# Designing a Nanobody Against Stage V Sporulation Protein G

One leucine in a short strand of this target offers a binder two things at once: a backbone to pair with and a greasy side chain to cover. Around it lies very different ground, a helical surface dotted with acidic and basic residues. A good binder has to satisfy both.

The target is Stage V sporulation protein G, a bacterial protein, and the binder is a nanobody. Every structure and every outcome here is computed, not measured, and any of them may be mistaken.

Target sequence: MDVTDAKVYPVKDSKNKIRAYAHIVLNEALRLSGLKVIEGENGLFVGYPSEKGQDGKYHSLFNPITRESRNIIQDVVLENYERAIAAVL

Starting nanobody: EVQLVESGGGLVRAGGSLRLSCAASLRSSDLSPTSMGWFRQDPGKEREFVAAIYSLSGDTSYPDSVKGRFTISKDNARNAVYLQMNNLKPEDTAVYYCAVFVTNYALGVLRDYWGQGTQVTVSS

Co-folded model of the target and the binder:
Amino acid sequence: MDVTDAKVYPVKDSKNKIRAYAHIVLNEALRLSGLKVIEGENGLFVGYPSEKGQDGKYHSLFNPITRESRNIIQDVVLENYERAIAAVL
Amino acid sequence: EVQLVESGGGLVRAGGSLRLSCAASLRSSDLSPTSMGWFRQDPGKEREFVAAIYSLSGDTSYPDSVKGRFTISKDNARNAVYLQMNNLKPEDTAVYYCAVFVTNYALGVLRDYWGQGTQVTVSS
Repeated sequence: MDVTDAKVYPVKDSKNKIRAYAHIVLNEALRLSGLKVIEGENGLFVGYPSEKGQDGKYHSLFNPITRESRNIIQDVVLENYERAIAAVL
Repeated sequence: EVQLVESGGGLVRAGGSLRLSCAASLRSSDLSPTSMGWFRQDPGKEREFVAAIYSLSGDTSYPDSVKGRFTISKDNARNAVYLQMNNLKPEDTAVYYCAVFVTNYALGVLRDYWGQGTQVTVSS
């Protein structure tokens, strides 16, 4: 699995913990949108889109299911985030 | 978990050179430094970006004010980053801060760590 493109769109003065939105392209073939860069208590991480179901619980639309794939997506998205915010400074 | 050791600052005449160093000490195999860089700040002013090196892409980035004069490099074996500053000008006078971004793969998070700063003074 290759992340062959990533676009990160920082948000200004967010009232929540979302610092950016992102999309990625896998294997030059599949675009996944709705990724988020989130500031948690222990640092930044990538969040995946979810919807609130009729049961009142949130369900992921998609997410990585292996630690390896999660790390790959996170490394690419967060490096692009770092680059985007450094350019504004 | 992460300790930074900065060195290499000092006083130099205009046109001279200095090399700044920053070494990160990582205390767990779950920690991986990803991006490293330098920022600088004069008293009463906002912190200014100076240089970054991004481990995944291998790219480097500089603002126009230092491009062509400053070069960032890293030593992966030592988790260290270096800033070679050539043709220094009085306007380069500032406190220089090392910044290191570290992924904790056990927690799945990225955190930034900052050095205490080192003074660089460029006299006319």

Residues are numbered sequentially along each chain, so the nanobody numbers follow no antibody scheme.

The strand leucine is the target's Leu44. In the starting design, the binder's Leu110, in CDR3, pairs with it backbone to backbone and also covers Leu44, Leu78 and Glu82 with its side chain. Nearby, the binder's Tyr105 reaches the target's Asn71 and Asp75. CDR2 lies along the target's helical Glu79, Glu82 and Arg83.

Each round edits the parent, meaning the best design so far. An edit is carried forward only if the edited design becomes the new parent.

## Round 1: T34R and T103S

T34R in CDR1 and T103S in CDR3 are made together, and the pair is expected to help. Both are carried forward. In the parent, Thr34 only just reaches the target's Glu82, and Thr103 has similarly slight contact with Asp75. Afterwards, Arg34 lies against Asp75 and forms a salt bridge with it, while Ser103 hydrogen-bonds to the same aspartate. A likely reason is that a positive charge now meets a negative one, but the two edits are not tested apart, so neither can claim the gain.

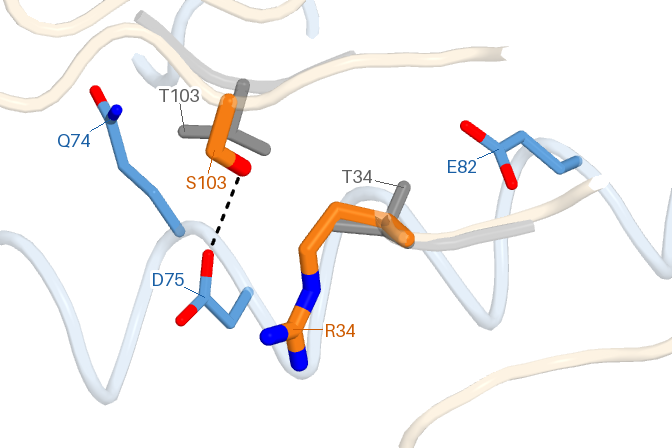
T34R and T103S in the binder, with the target's Gln74, Asp75 and Glu82; the old side chains are gray, the new ones orange and the target's residues blue. Throughout, dashed lines are the polar contacts of just the one model drawn; only those that persist from model to model count as bonds in the text.

## Round 2: P33V

P33V changes the CDR1 residue next to Arg34. The edit is expected to help, and it joins the parent. The contacts do not say why: neither Pro33 nor Val33 holds any steady contact with the target. Proline restricts the backbone more than valine does, so the edit may act through the shape of the loop, but nothing in the model confirms it.

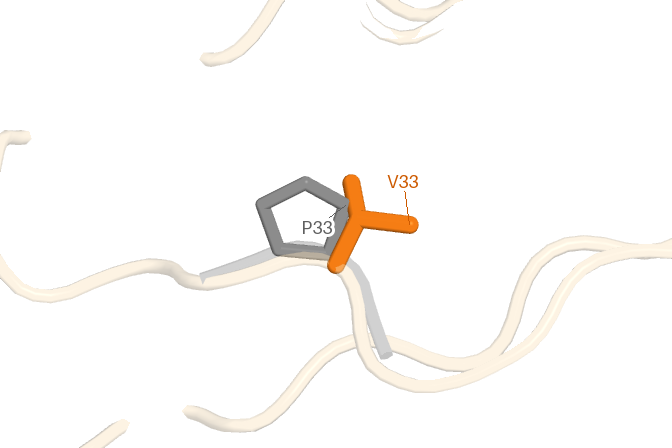
P33V in CDR1, with no target residue close enough to be drawn.

## Round 3: D59E

D59E lengthens an acidic side chain in CDR2 by one carbon. It is expected to make little difference, so the parent keeps Asp59. There, Asp59 rests against the target's Arg83 and forms a salt bridge with it. Glu59 keeps the salt bridge but loses the close packing. The preserved charge pairing probably explains why so little changes.

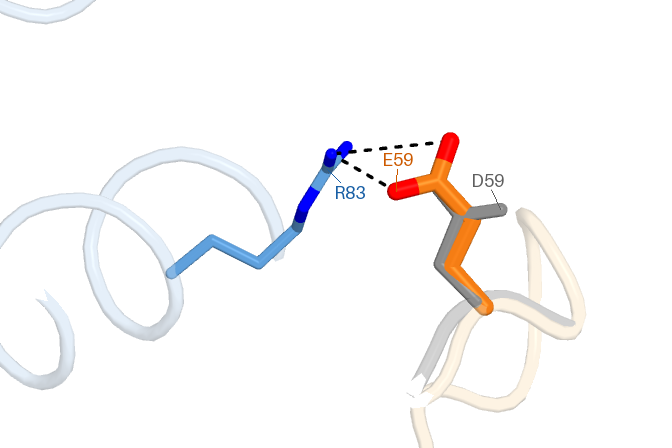
D59E in CDR2, beside the target's Arg83.

## Round 4: Y105Q and L107F

Y105Q and L107F both fall in CDR3, and together they are expected to hurt badly. Neither is kept. In the parent, Tyr105 is a busy residue: its backbone hydrogen-bonds to the target's Arg67 and Arg70, and its side chain packs against Asn71 and Asp75 and hydrogen-bonds to Asp75. Leu107 makes only slight contact with Asn42.

With both edits in place, the model cannot settle either residue reliably, so there are no new contacts to interpret. Replacing a large aromatic ring with a smaller polar chain may be part of the problem, but L107F could contribute too.

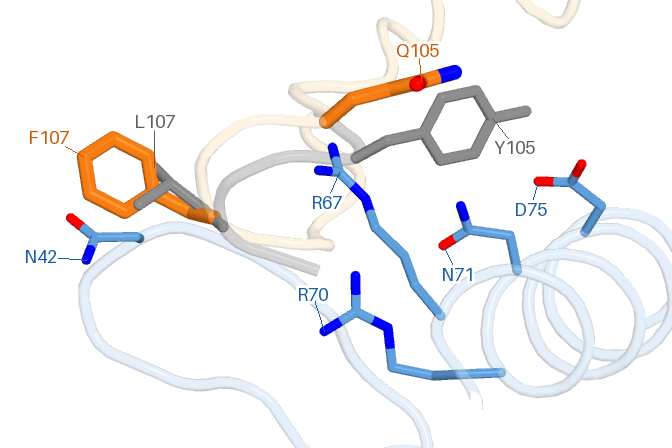
Y105Q and L107F in CDR3, with the target's Asn42, Arg67, Arg70, Asn71 and Asp75.

## Round 5: F101K

F101K swaps an aromatic CDR3 residue for a positively charged one. This edit is expected to help, and Lys101 enters the parent. Phe101 packs against the target's Glu82, a contact that leaves the glutamate's charge unanswered. Lys101 still packs there and adds a salt bridge, which is the likeliest source of the gain.

The neighborhood shifts as well. The binder's Arg111 now hydrogen-bonds to both the backbone and the side chain of the target's Asn42, while Leu110 gives up its contact with Glu82.

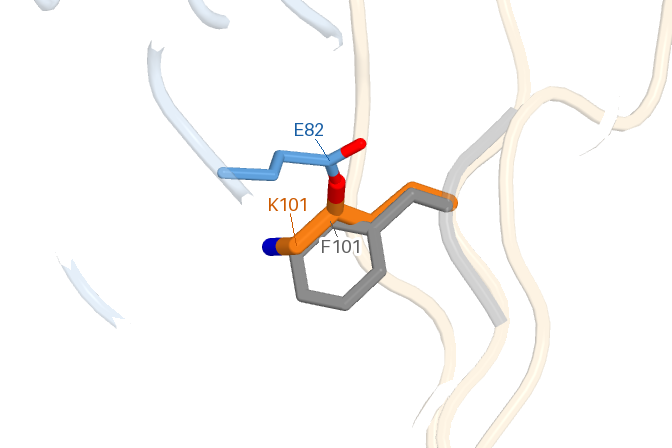
F101K in CDR3, beside the target's Glu82.

## Round 6: S55K and L110Y

S55K in CDR2 is paired with L110Y in CDR3, and the expected result is a large loss. Both are dropped. Position 55 has only slight contact with the target's Glu79 before and after. At position 110, Tyr110 keeps the backbone pairing with Leu44, still covers Leu44 and Leu78, and even adds contact with Glu82.

On paper that looks like a fuller interface, so the contacts do not explain the drop. Tyrosine's extra bulk may fit poorly here, though S55K cannot be excluded as a cause.

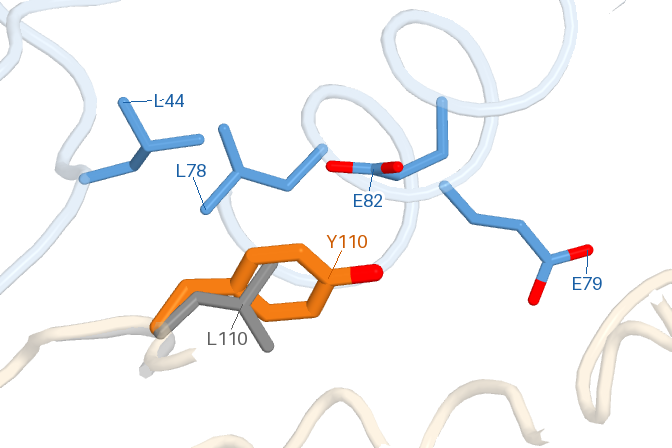
L110Y in CDR3, with the target's Leu44, Leu78, Glu79 and Glu82.

## Round 7: R34K

R34K exchanges one positively charged side chain for another at a CDR1 position edited earlier. No real change is expected, and the parent stays as it is. Lys34 does what Arg34 did, packing against the target's Asp75 and forming a salt bridge with it. Some contacts elsewhere disappear, including a salt bridge between the binder's Asp30 and the target's Arg67. The shared positive charge is probably what keeps the two versions level.

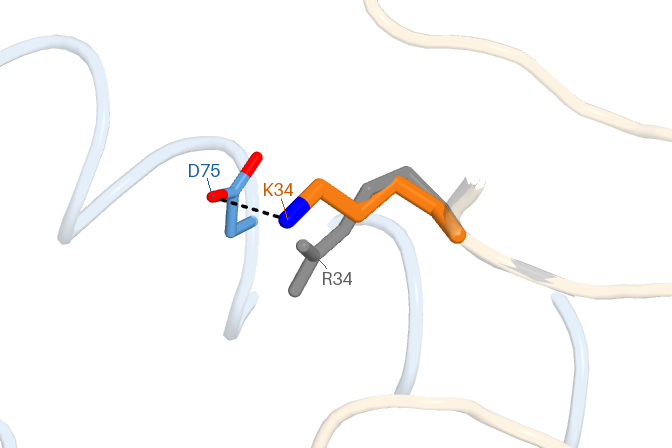
R34K in CDR1, beside the target's Asp75.

## Round 8: S57E

S57E puts a negative charge into CDR2, and it is expected to hurt. Ser57 remains in the parent. That serine hydrogen-bonds to the target's Glu79 through both its backbone and its side chain. Glu57 loses both bonds and is left with only slight contact with the same residue. Like charges repel, so an acid facing an acid is a plausible reason for the loss.

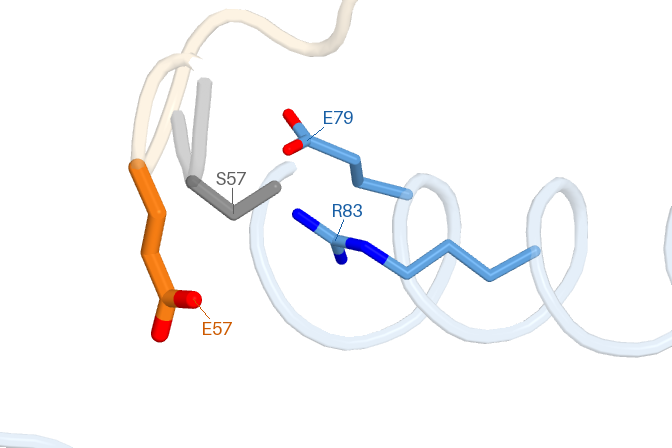
S57E in CDR2, with the target's Glu79 and Arg83.

## Round 9: L110T

L110T returns to the residue beside the target's strand, this time as a single edit. It is expected to hurt severely, and Leu110 stays. Thr110 retains the backbone pairing with the target's Leu44, but its side chain no longer covers Leu44 or Leu78. The binder's Lys101 also loses its salt bridge with Glu82.

Threonine is smaller and more polar than leucine, so lost greasy contact is the natural inference. The backbone pairing alone does not appear to be enough.

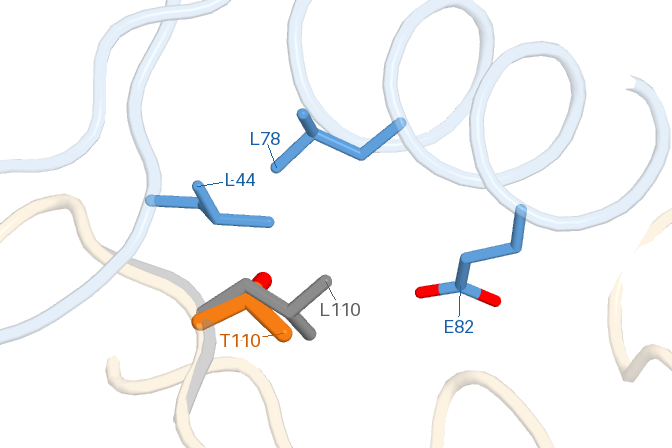
L110T in CDR3, with the target's Leu44, Leu78 and Glu82.

## Round 10: G108N

G108N gives a side chain to a CDR3 glycine that has none. The design is expected to bind less well, so the glycine is retained. Gly108 contributes a backbone hydrogen bond to the target's Gln74. Asn108 keeps that bond, adds side-chain hydrogen bonds to Arg70 and Gln74, and packs against Arg70.

More contacts, then, but a poorer prediction. The contacts cannot account for it; one possibility is that the loop needs the freedom that only glycine allows.

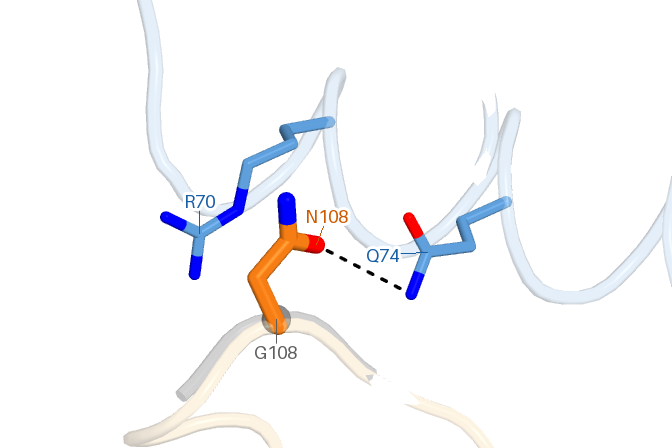
G108N in CDR3, with the target's Arg70 and Gln74.

## Round 11: R34N

R34N removes the positive charge from position 34 in CDR1. This is expected to hurt, and the parent keeps its arginine. Arg34 packs against the target's Asp75 and forms a salt bridge with it; Asn34 touches Glu79 instead and has no salt bridge. Asparagine is polar but uncharged, so it cannot replace that attraction, which probably outweighs the few contacts gained elsewhere in CDR2.

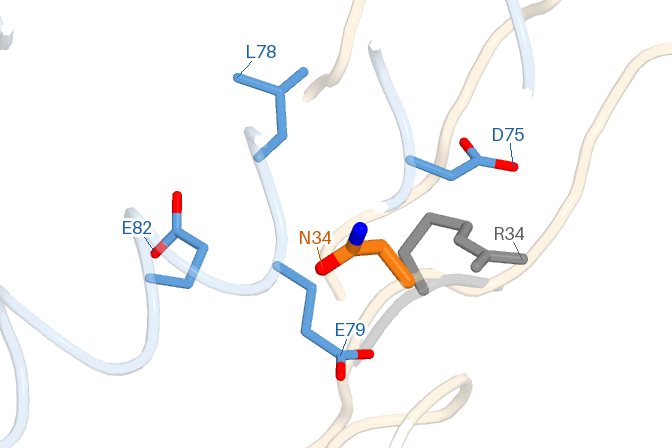
R34N in CDR1, with the target's Asp75, Leu78, Glu79 and Glu82.

## Round 12: G108Y and R111K

G108Y and R111K change two CDR3 positions at once, and a large loss is expected. Neither goes forward. Tyr108 packs against the target's Arg70, but the backbone hydrogen bond from position 108 to Gln74 is gone. Lys111 keeps the positive charge yet hardly meets Asn42, where Arg111 packs and forms hydrogen bonds.

A bulky ring in place of glycine may disturb the loop, but the two edits' effects cannot be separated.

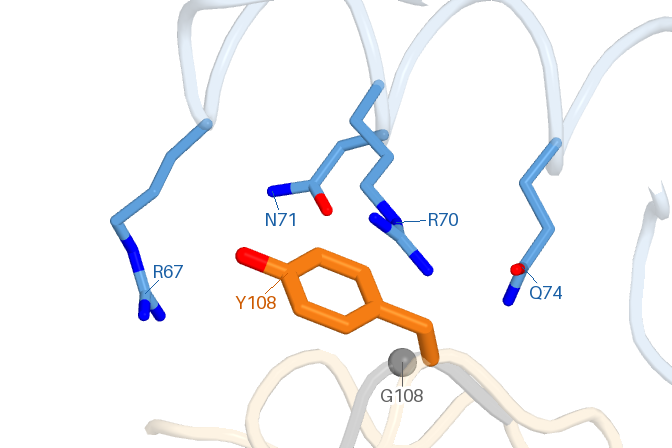
G108Y in CDR3, with the target's Arg67, Arg70, Asn71 and Gln74.

## Round 13: S35Y

S35Y replaces a small CDR1 residue with a large aromatic one. It is expected to hurt a great deal, so Ser35 is kept. The serine hydrogen-bonds to the target's Glu82, whereas Tyr35 makes no steady contact with the target at all. Nearby, the binder's Phe49 loses its packing on Ala86, and Tyr54 loses its contact with Glu82. The likely reason is size: a tyrosine seems too big for this spot.

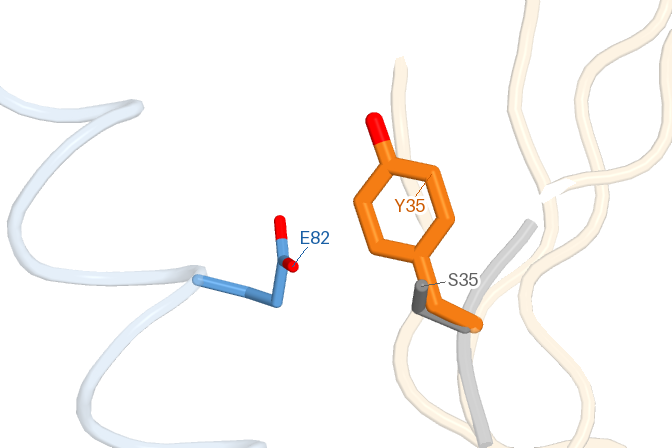
S35Y in CDR1, beside the target's Glu82.

## Round 14: R34H and R111I

R34H in CDR1 and R111I in CDR3 arrive together, and they are expected to do serious harm. Both arginines stay. His34 finds contacts of its own, packing against the target's Asp75, Leu78 and Glu79 and hydrogen-bonding to the backbone of Glu79, but the salt bridge with Asp75 is lost. Ile111 has only slight contact with Asn42 and none of Arg111's hydrogen bonds.

Histidine is mostly uncharged at neutral pH and isoleucine always is, so lost polar and charged contacts are a reasonable suspicion. How much each edit matters is unknown.

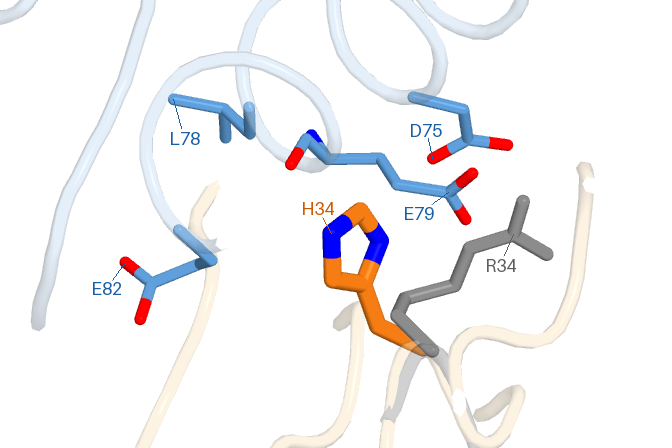
R34H in CDR1, with the target's Asp75, Leu78, Glu79 and Glu82.

## Round 15: S32R

S32R adds a positive charge to CDR1, and it too is expected to hurt. Ser32 remains. Neither version holds a steady contact with the target, and the binder's Leu56 even gains packing on Asp75 and Glu79. The contacts therefore offer no explanation. An added charge evidently needs more than an acidic neighborhood to be useful.

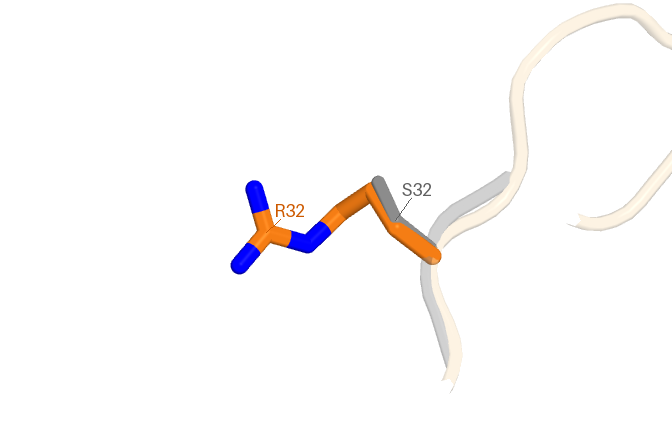
S32R in CDR1, with no target residue close enough to be drawn.

## Round 16: D59F

D59F trades the CDR2 acid for an aromatic ring. The expected effect is close to nil, and Asp59 stays in the parent. Phe59 gives up the salt bridge with the target's Arg83 but still packs against it. Since D59E kept the bridge and lost the packing, either kind of contact may be sufficient here.

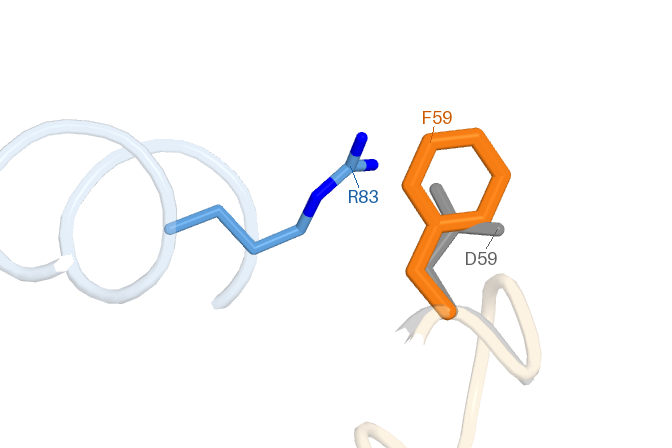
D59F in CDR2, beside the target's Arg83.

## The best design

The best design is the parent left by F101K. It carries T34R, T103S, P33V and F101K, and is predicted to bind far better than the starting nanobody.

Final nanobody: EVQLVESGGGLVRAGGSLRLSCAASLRSSDLSVRSMGWFRQDPGKEREFVAAIYSLSGDTSYPDSVKGRFTISKDNARNAVYLQMNNLKPEDTAVYYCAVKVSNYALGVLRDYWGQGTQVTVSS

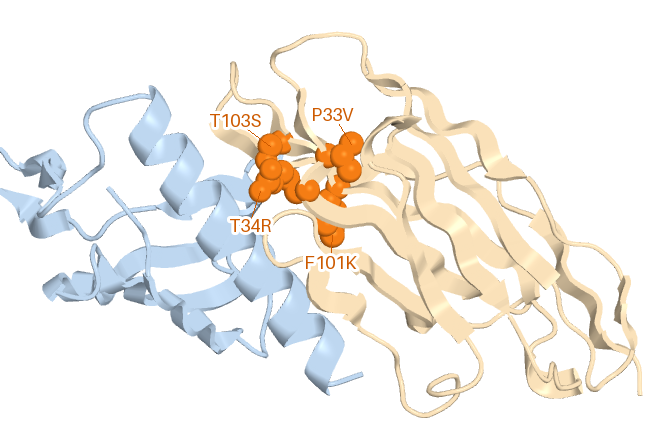
The whole final complex, with the target in pale blue, the binder in pale orange and the side chains that differ from the start as orange spheres.

## What this target wants from a binder

The predictions favor a greasy anchor at the strand and well-placed charges over the helices. At position 110, leucine is preferred: threonine alone is expected to cost a great deal, and tyrosine fares badly alongside another edit. Position 34 favors a positive charge facing the target's Asp75, from arginine or lysine alike. Position 101 favors lysine, which can answer Glu82.

Small residues suit some places best. The predictions favor serine at 35 and 57, and glycine at 108, where even added contacts do not rescue asparagine. Position 59 is tolerant, accepting an acid or an aromatic ring beside Arg83.

Other lessons are less certain. Tyr105 and Arg111 make many contacts and seem worth keeping, but their replacements were only tried alongside other edits. Ser103 likewise shares its credit with Arg34. Val33 is favored for reasons the contacts do not show.

What to avoid is clearer: a negative charge facing Glu79, bulk where a small residue fits, and the assumption that more contacts mean a better binder.